# Mutating a minibinder against the septum formation inhibitor Maf

A loop phenylalanine lies between an extended strand and a largely hydrophobic helix at the site studied here, on the septum formation inhibitor Maf from Flavobacteriales. A 68-residue minibinder was mutated in steps, each applied to and compared with the best design so far, the incumbent. All structures and effects on binding were computational predictions, not measurements.

Target: MLITADTIVWFNNSALGKPKNRNEAVNMIKYLSNNSHEVISSVCISTNKTQTIINESTKVYFEKLSDNDTTYYASNYDVLDRAGSYGIQDYIGYLGISRIDGCYNNVLGFPTSLFCKTINKMKL

Starting binder: MEVEVRLRGRTYRALEFPVGDMTFTVVFPLRSMGPYRRVRAVEREDRSDEEIEDLLRREGEAVLVIER

A model of the two together, with the target as the first chain:
Amino acid sequence: MLITADTIVWFNNSALGKPKNRNEAVNMIKYLSNNSHEVISSVCISTNKTQTIINESTKVYFEKLSDNDTTYYASNYDVLDRAGSYGIQDYIGYLGISRIDGCYNNVLGFPTSLFCKTINKMKL
Amino acid sequence: MEVEVRLRGRTYRALEFPVGDMTFTVVFPLRSMGPYRRVRAVEREDRSDEEIEDLLRREGEAVLVIER
């Protein structure tokens, strides 16, 4: 059984990547501030007999974030390895994310609920 | 459920969930969780701890560990 997955942050008809540095992270978070965006995962599950592709989208809503909060977060947290420059489980999630529509674990990086359902429907 | 995975003395955050006879563990790089571009699956019996760590370090990818 072969499994591959990819997760993107989709906002304003483009994918947000990982920031190159902390200044880019600040700008990216300001861009997402007071807006909603999608975290979209695609998972491909291949067996000897079948290939199954699942897609999961979770909508994430940011409150308006102050410049101080944004700069503090981007300077003091591990943001450079994350598409969109944030992690919902971090400080910014406590202060700045008011709502999600969808799977929380998808925002963490893997769409566990849909994945588990899909694996259960398959015969292995 | 969120768990910790120890590989060669380092601790990684992970999401562990059973499905049937299998256990799936998504191991995230460098104490960090968040959207990543890529996840690669490995069978636990086919990889050493060092090999799993090498995958985690390479391009910041998460590793899906399959255990039967």

## 1. Arg37Met/Arg38Lys

In the binder's central loop, Arg37 formed a backbone hydrogen bond with target Thr7, and Arg38 grazed Ala5 and Asp6. With Arg37Met/Arg38Lys, the predicted interaction was essentially undisturbed, and the incumbent stayed. Met37 kept the backbone bond, which needs no particular side chain, and Lys38 rested against Asp6.

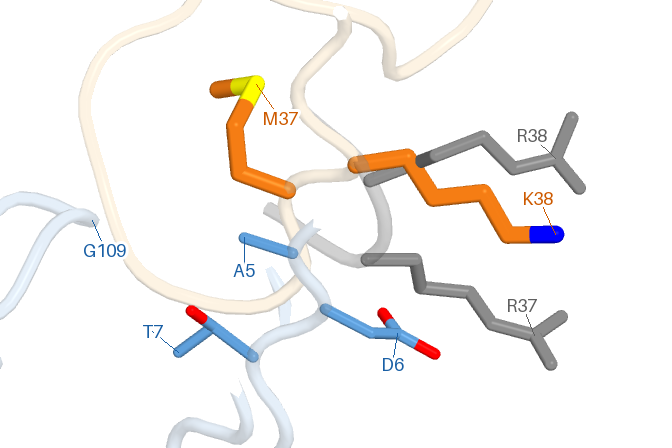
Arg37Met/Arg38Lys near target Ala5, Asp6 and Thr7, with old side chains gray, new ones orange and target residues blue. Here and below, any dashes link polar atoms that lie close in one sampled model; the text counts only contacts that most of the models share.

## 2. Leu30Asn/Tyr36His

In the same loop, Leu30 skimmed target Asp78 and Asp81, while Tyr36 bonded to Thr7 through the backbone. The predicted outcome of Leu30Asn/Tyr36His was an improvement, and this design became the incumbent. His36 kept the backbone bond, and Asn30 hydrogen-bonded to Asp81. An amide probably suited this acidic patch better than leucine, although neither mutation was tested alone.

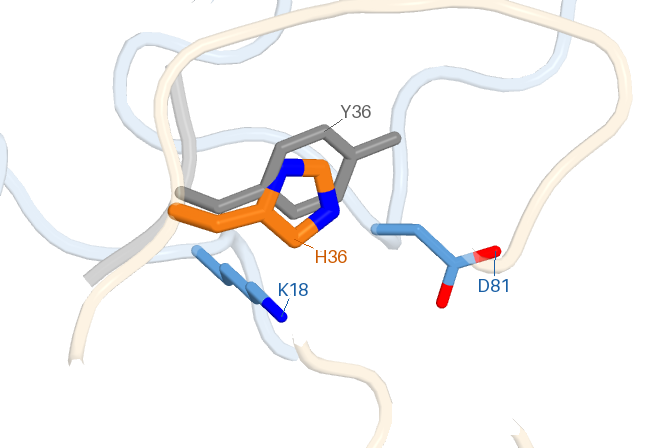
Tyr36His, with target Lys18 and Asp81.

## 3. Glu2Leu/Glu43Tyr

Neither Glu2 in the binder's first strand nor Glu43 in its fourth had a steady target contact. Glu2Leu/Glu43Tyr did not appreciably alter predicted affinity and was not kept. Tyr43 hydrogen-bonded to the backbone of target Met1, but binder Arg31 lost a salt bridge with Asp78, possibly offsetting the gain.

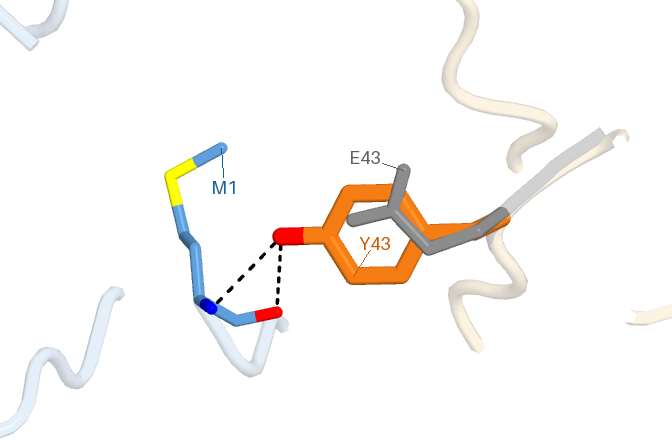
Glu43Tyr beside target Met1.

## 4. Asn30Lys/Met33Val/Pro35Tyr

Binder Asn30 bonded to target Asp81, Met33 engaged Arg82, Gln89 and Leu108, and Pro35 lay against Thr7 and Val9. The computational call on Asn30Lys/Met33Val/Pro35Tyr was worse. Lys30 hardly reached Asp81, Val33 and Tyr35 moved toward target Lys18 and Gly17, and the backbone bonds from binder Gly34 and His36 disappeared. The loop had apparently slipped out of register.

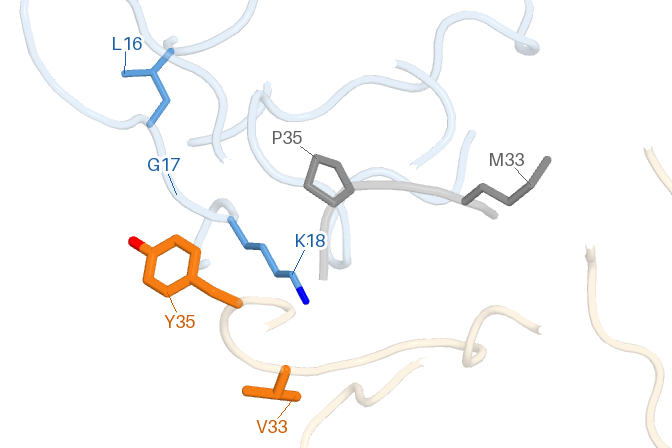
Pro35Tyr and Met33Val near target Leu16, Gly17 and Lys18, with the old binder overlaid on the new pose.

## 5. Val19Arg/Met33Tyr

Val19, in the binder's second strand, touched target Cys116 and Ile119; Met33 covered Leu108 and made backbone bonds to Arg82 and Gln89. Introducing Val19Arg/Met33Tyr was predicted to lower binding. Arg19 gained a hydrogen bond to Asn120 but left Ile119, and Tyr33 lost the bond to Gln89. The new polar contact may not have repaid the lost hydrophobic packing.

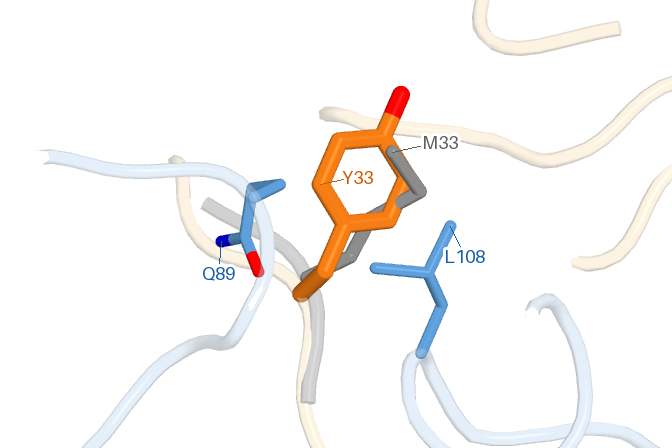
Met33Tyr with target Gln89 and Leu108.

## 6. Phe17Trp/Asp21Ser/Gly34Leu

Binder Phe17, in the second strand, nestled among target Phe110, Thr112, Phe115 and Cys116. Loop residue Asp21 had no stable partner, and Gly34 made a backbone bond with Leu108. Were the binder to take on Phe17Trp/Asp21Ser/Gly34Leu, the expected result would be a large loss of binding. The binder could not be placed reliably. Tryptophan may have overfilled the pocket, or leucine may have strained the loop.

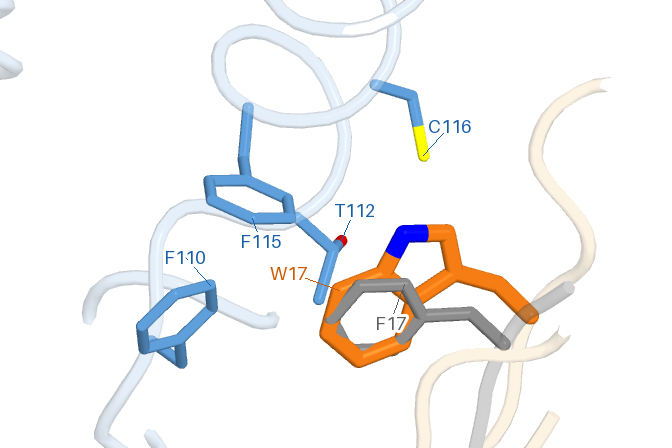
Phe17Trp with target Phe110, Thr112, Phe115 and Cys116.

## 7. Leu64Ala/Ile66Tyr

In the binder's fifth strand, Leu64 leaned on target Ile3, and Ile66 brushed Met1 and Ile3. Due to Leu64Ala/Ile66Tyr, the modelled interaction was undermined. Tyr66 contacted Met1 and bonded to its backbone, but Ala64 no longer reached the target, suggesting that hydrophobic bulk at position 64 mattered more.

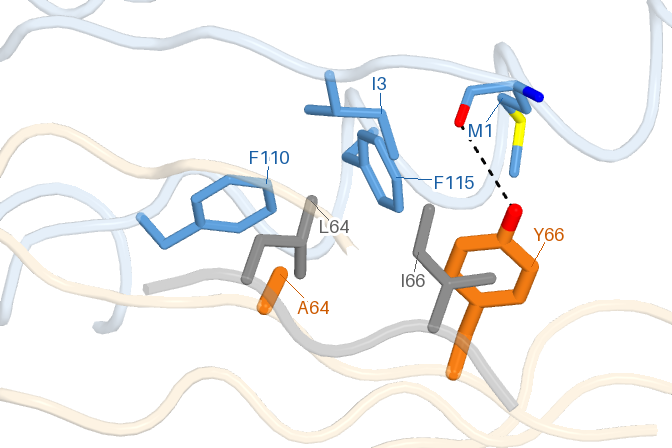
Leu64Ala/Ile66Tyr with target Met1, Ile3, Phe110 and Phe115.

## 8. Val19Ile/Asn30Arg/Arg38Ala

Binder Val19 met target Cys116 and Ile119, Asn30 bonded to Asp81, and Arg38 paired with the Ala5 backbone. The computed outcome of Val19Ile/Asn30Arg/Arg38Ala was a loss. Ile19 added contact with Phe115, and Ala38 made a backbone bond to Asp6 instead of Ala5. Arg30, like lysine earlier, failed to hold Asp81, so a short hydrogen-bonding side chain seemed to fit better than a long cation.

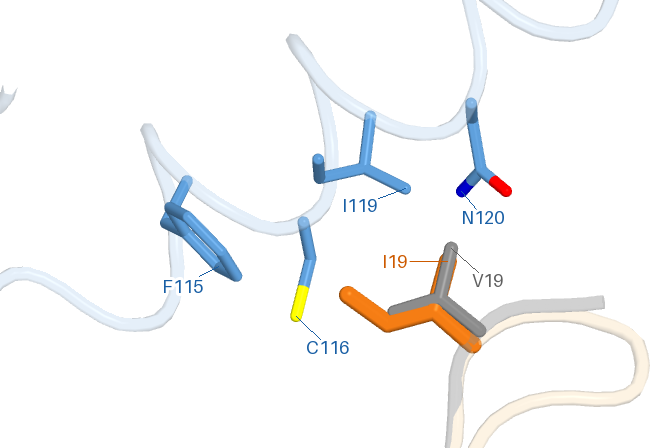
Val19Ile with target Phe115, Cys116, Ile119 and Asn120.

## 9. Phe17Trp/Val39Pro

Binder Phe17 occupied the pocket beside target Phe110, and Val39, in the fourth strand, contacted Ala5 and paired with its backbone. Phe17Trp/Val39Pro sharply decreased predicted affinity, leaving no trustworthy model of the complex. Proline lacks the amide hydrogen used in strand pairing, so it was as plausible a cause as the bulky tryptophan.

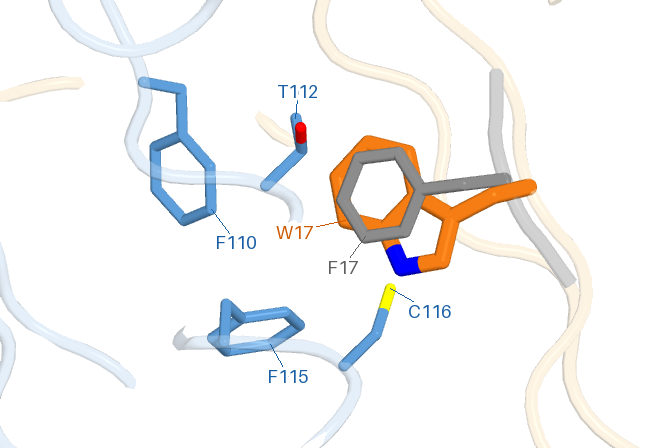
Phe17Trp beside target Phe110, Thr112, Phe115 and Cys116.

## 10. Arg37Met/Ala41Ser/Glu43Tyr

In the incumbent, Arg37 touched target Ile8 and formed a salt bridge with Asp6. In the binder's fourth strand, Ala41 paired with target Ile3, and Glu43 had no steady partner. The computational call on Arg37Met/Ala41Ser/Glu43Tyr was better, making this the new incumbent. Met37 gave up the salt bridge, but Ser41 added a hydrogen bond to the Ile3 backbone and Tyr43 bonded to that of Met1. The other two mutations had appeared in neutral steps, which pointed to Ser41 without isolating it.

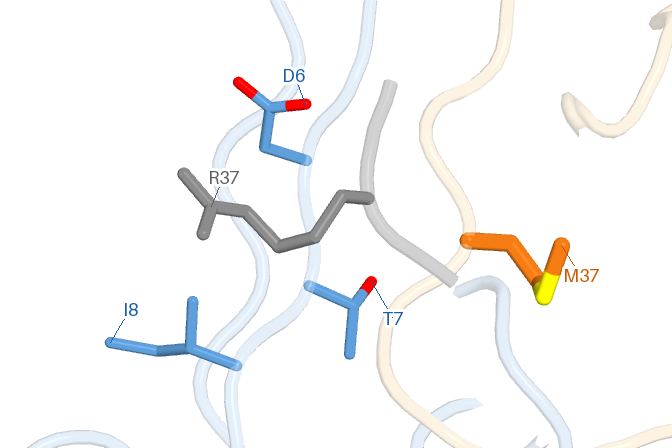
Arg37Met with target Asp6, Thr7 and Ile8.

## 11. Phe17Tyr/Phe28Ile

Binder Phe17 sat in its hydrophobic pocket, while loop residue Phe28 covered target Leu108 and Gly109. Introducing Phe17Tyr/Phe28Ile was predicted to lower binding greatly. Tyr17 lost Phe110 and Phe115, Ile28 made no lasting contact, and binder Leu15 left Asn105 and Leu108. An added hydroxyl and a missing ring probably loosened this face together.

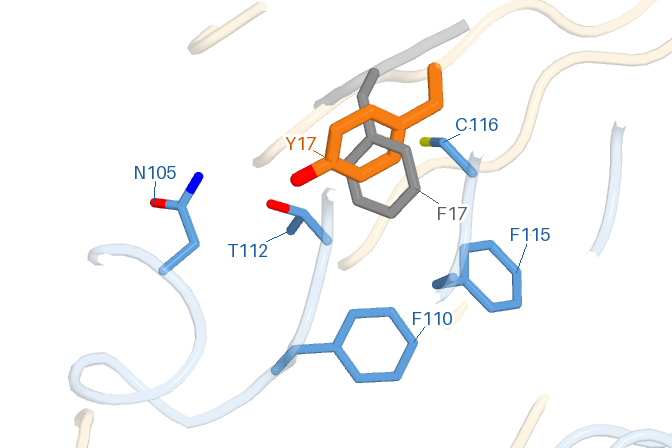
Phe17Tyr with target Asn105, Phe110, Thr112, Phe115 and Cys116.

## 12. Met37Arg/Glu45Arg

Binder Met37 only grazed target Ala5, Asp6 and Thr7, and loop residue Glu45 had no steady target contact. With Met37Arg/Glu45Arg, the expected result was an improvement in binding, and the design became the incumbent. Arg37 regained Ile8 and the salt bridge with Asp6, whereas Arg45 found no partner. The salt bridge was the likelier explanation, although removing Arg37 had been tolerated in other combinations and the charge reversal at position 45 may have contributed.

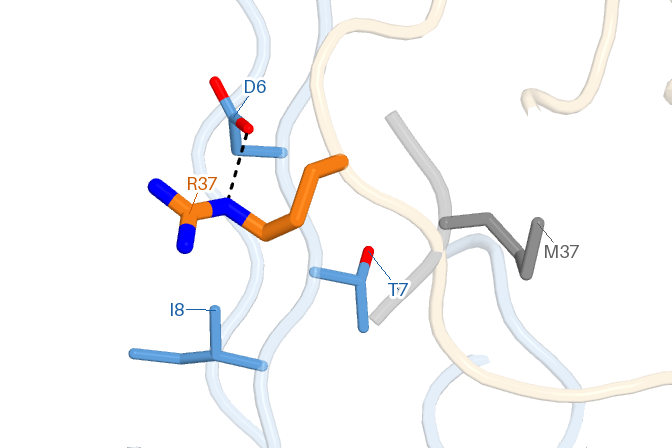
Met37Arg with target Asp6, Thr7 and Ile8, the old binder overlaid on the new pose.

## 13. Glu2Leu/Arg37Gly

Binder Glu2 lightly touched target Leu108, and Arg37 engaged Asp6 and Ile8. Due to Glu2Leu/Arg37Gly, the predicted interaction was weakened. Leu2 made no steady contact, and Gly37 offered only a backbone bond to Thr7. Losing the salt bridge and making the loop more flexible could both have counted.

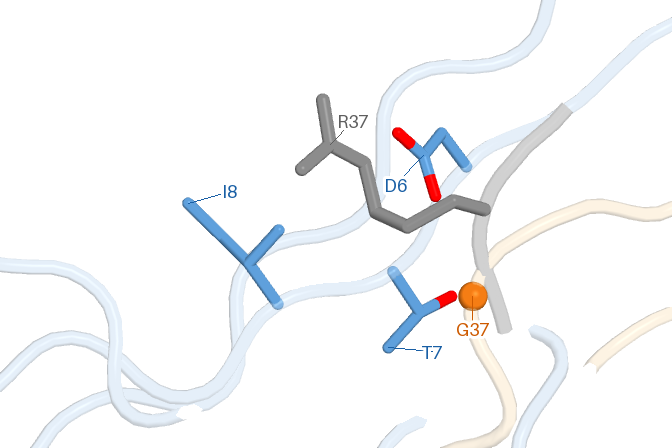
Arg37Gly with target Asp6, Thr7 and Ile8.

## 14. His36Asn/Arg37Leu

Binder His36 bonded to target Lys18 and the Thr7 backbone, next to the salt bridge between Arg37 and Asp6. The modelled outcome of His36Asn/Arg37Leu was a loss. Both new residues made backbone bonds with Thr7, and Asn36 touched Ala83. However, the Lys18 bond, the salt bridge and the pairing of binder Arg38 with Ala5 were gone, which likely explained the decline.

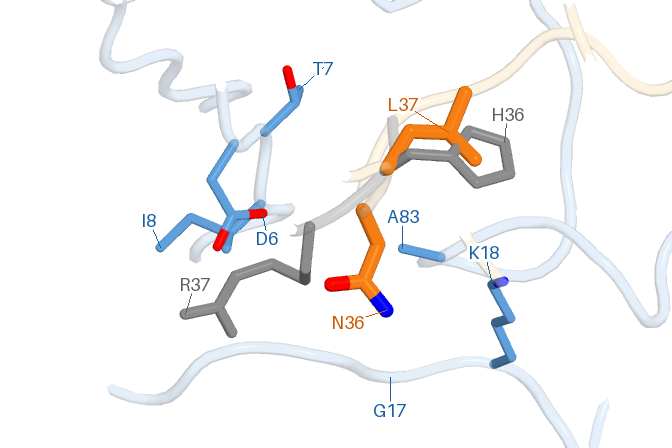
His36Asn/Arg37Leu with target Asp6, Thr7, Ile8, Lys18 and Ala83.

## 15. Phe17Tyr/Met22Tyr/Arg68Ala

Binder Phe17 filled its pocket, Met22 in the third strand touched target Leu124, and the C-terminal Arg68 bonded to the Leu124 backbone. Phe17Tyr/Met22Tyr/Arg68Ala greatly decreased predicted affinity. Ala68 lost its bond, but Tyr17 kept the pocket contacts and Tyr22 added target Met1, so contacts alone did not explain so large a drop. Burying the Tyr17 hydroxyl may have been costly.

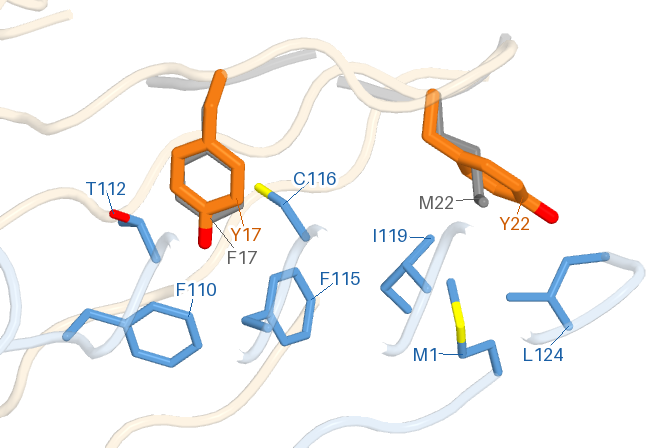
Phe17Tyr and Met22Tyr with target Met1, Phe110, Phe115, Cys116 and Leu124.

## 16. Leu7Tyr/Pro35Asp/Val39Ala

Leu7, in the binder's first strand, had no steady target contact; Pro35 rested on target Thr7, and Val39 on Ala5. The computational call on Leu7Tyr/Pro35Asp/Val39Ala was far worse, with no dependable binding arrangement. Aspartate may have cost the loop its rigidity, alanine may have left a cavity, or tyrosine may have disturbed the binder's fold.

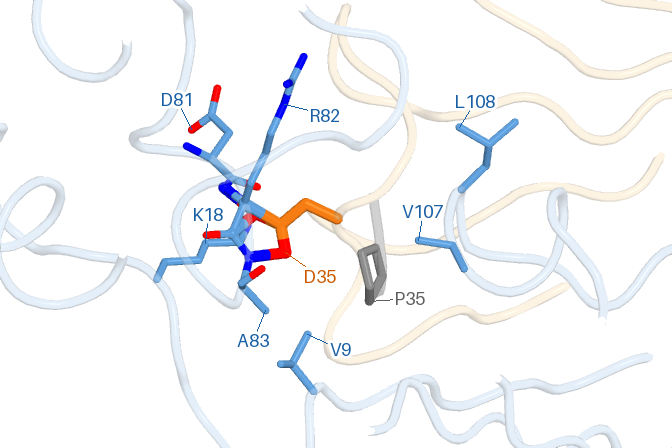
Pro35Asp with target Val9, Lys18, Asp81, Arg82, Ala83 and Leu108.

## What the predictions favor

The best design came from step 12 and carried Leu30Asn/Tyr36His/Ala41Ser/Glu43Tyr/Glu45Arg. It was predicted to bind far better than the starting design, with a confidently modelled interface.

Final binder: MEVEVRLRGRTYRALEFPVGDMTFTVVFPNRSMGPHRRVRSVYRRDRSDEEIEDLLRREGEAVLVIER

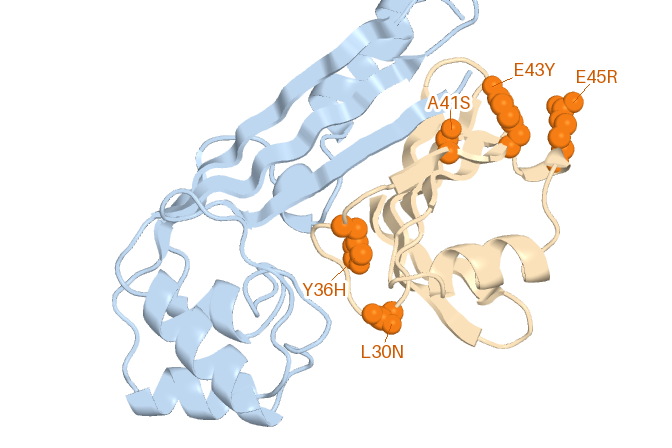
The final complex, with the target pale blue, the binder pale orange and side chains that differ from the start as orange spheres.

Because mutations came in groups, single-position preferences remain inferences. The predictions favor a hydrophobic face against target Leu108, Phe110 and the helix bearing Phe115, Cys116 and Ile119. Binder Phe17 sits at its center, supported by Leu15, Val19, Phe24, Val26 and Phe28, with Leu64 covering target Ile3.

They also favor backbone pairing of binder residues 36 to 41 with target Ile3, Ala5 and Thr7, preceded by a loop that retains Met33, Gly34 and Pro35. Polar side chains suit the margins: binder Asn30 by Asp81, His36 by Lys18, Arg37 by Asp6, and the hydroxyls of Ser41 and Tyr43 by the target's N-terminal backbone.

The changes to avoid are those that accompanied predicted losses: larger or more polar rings at binder position 17, long cations at 30, replacement of Gly34 or Pro35, proline or alanine at 39, and smaller side chains at 28 or 64.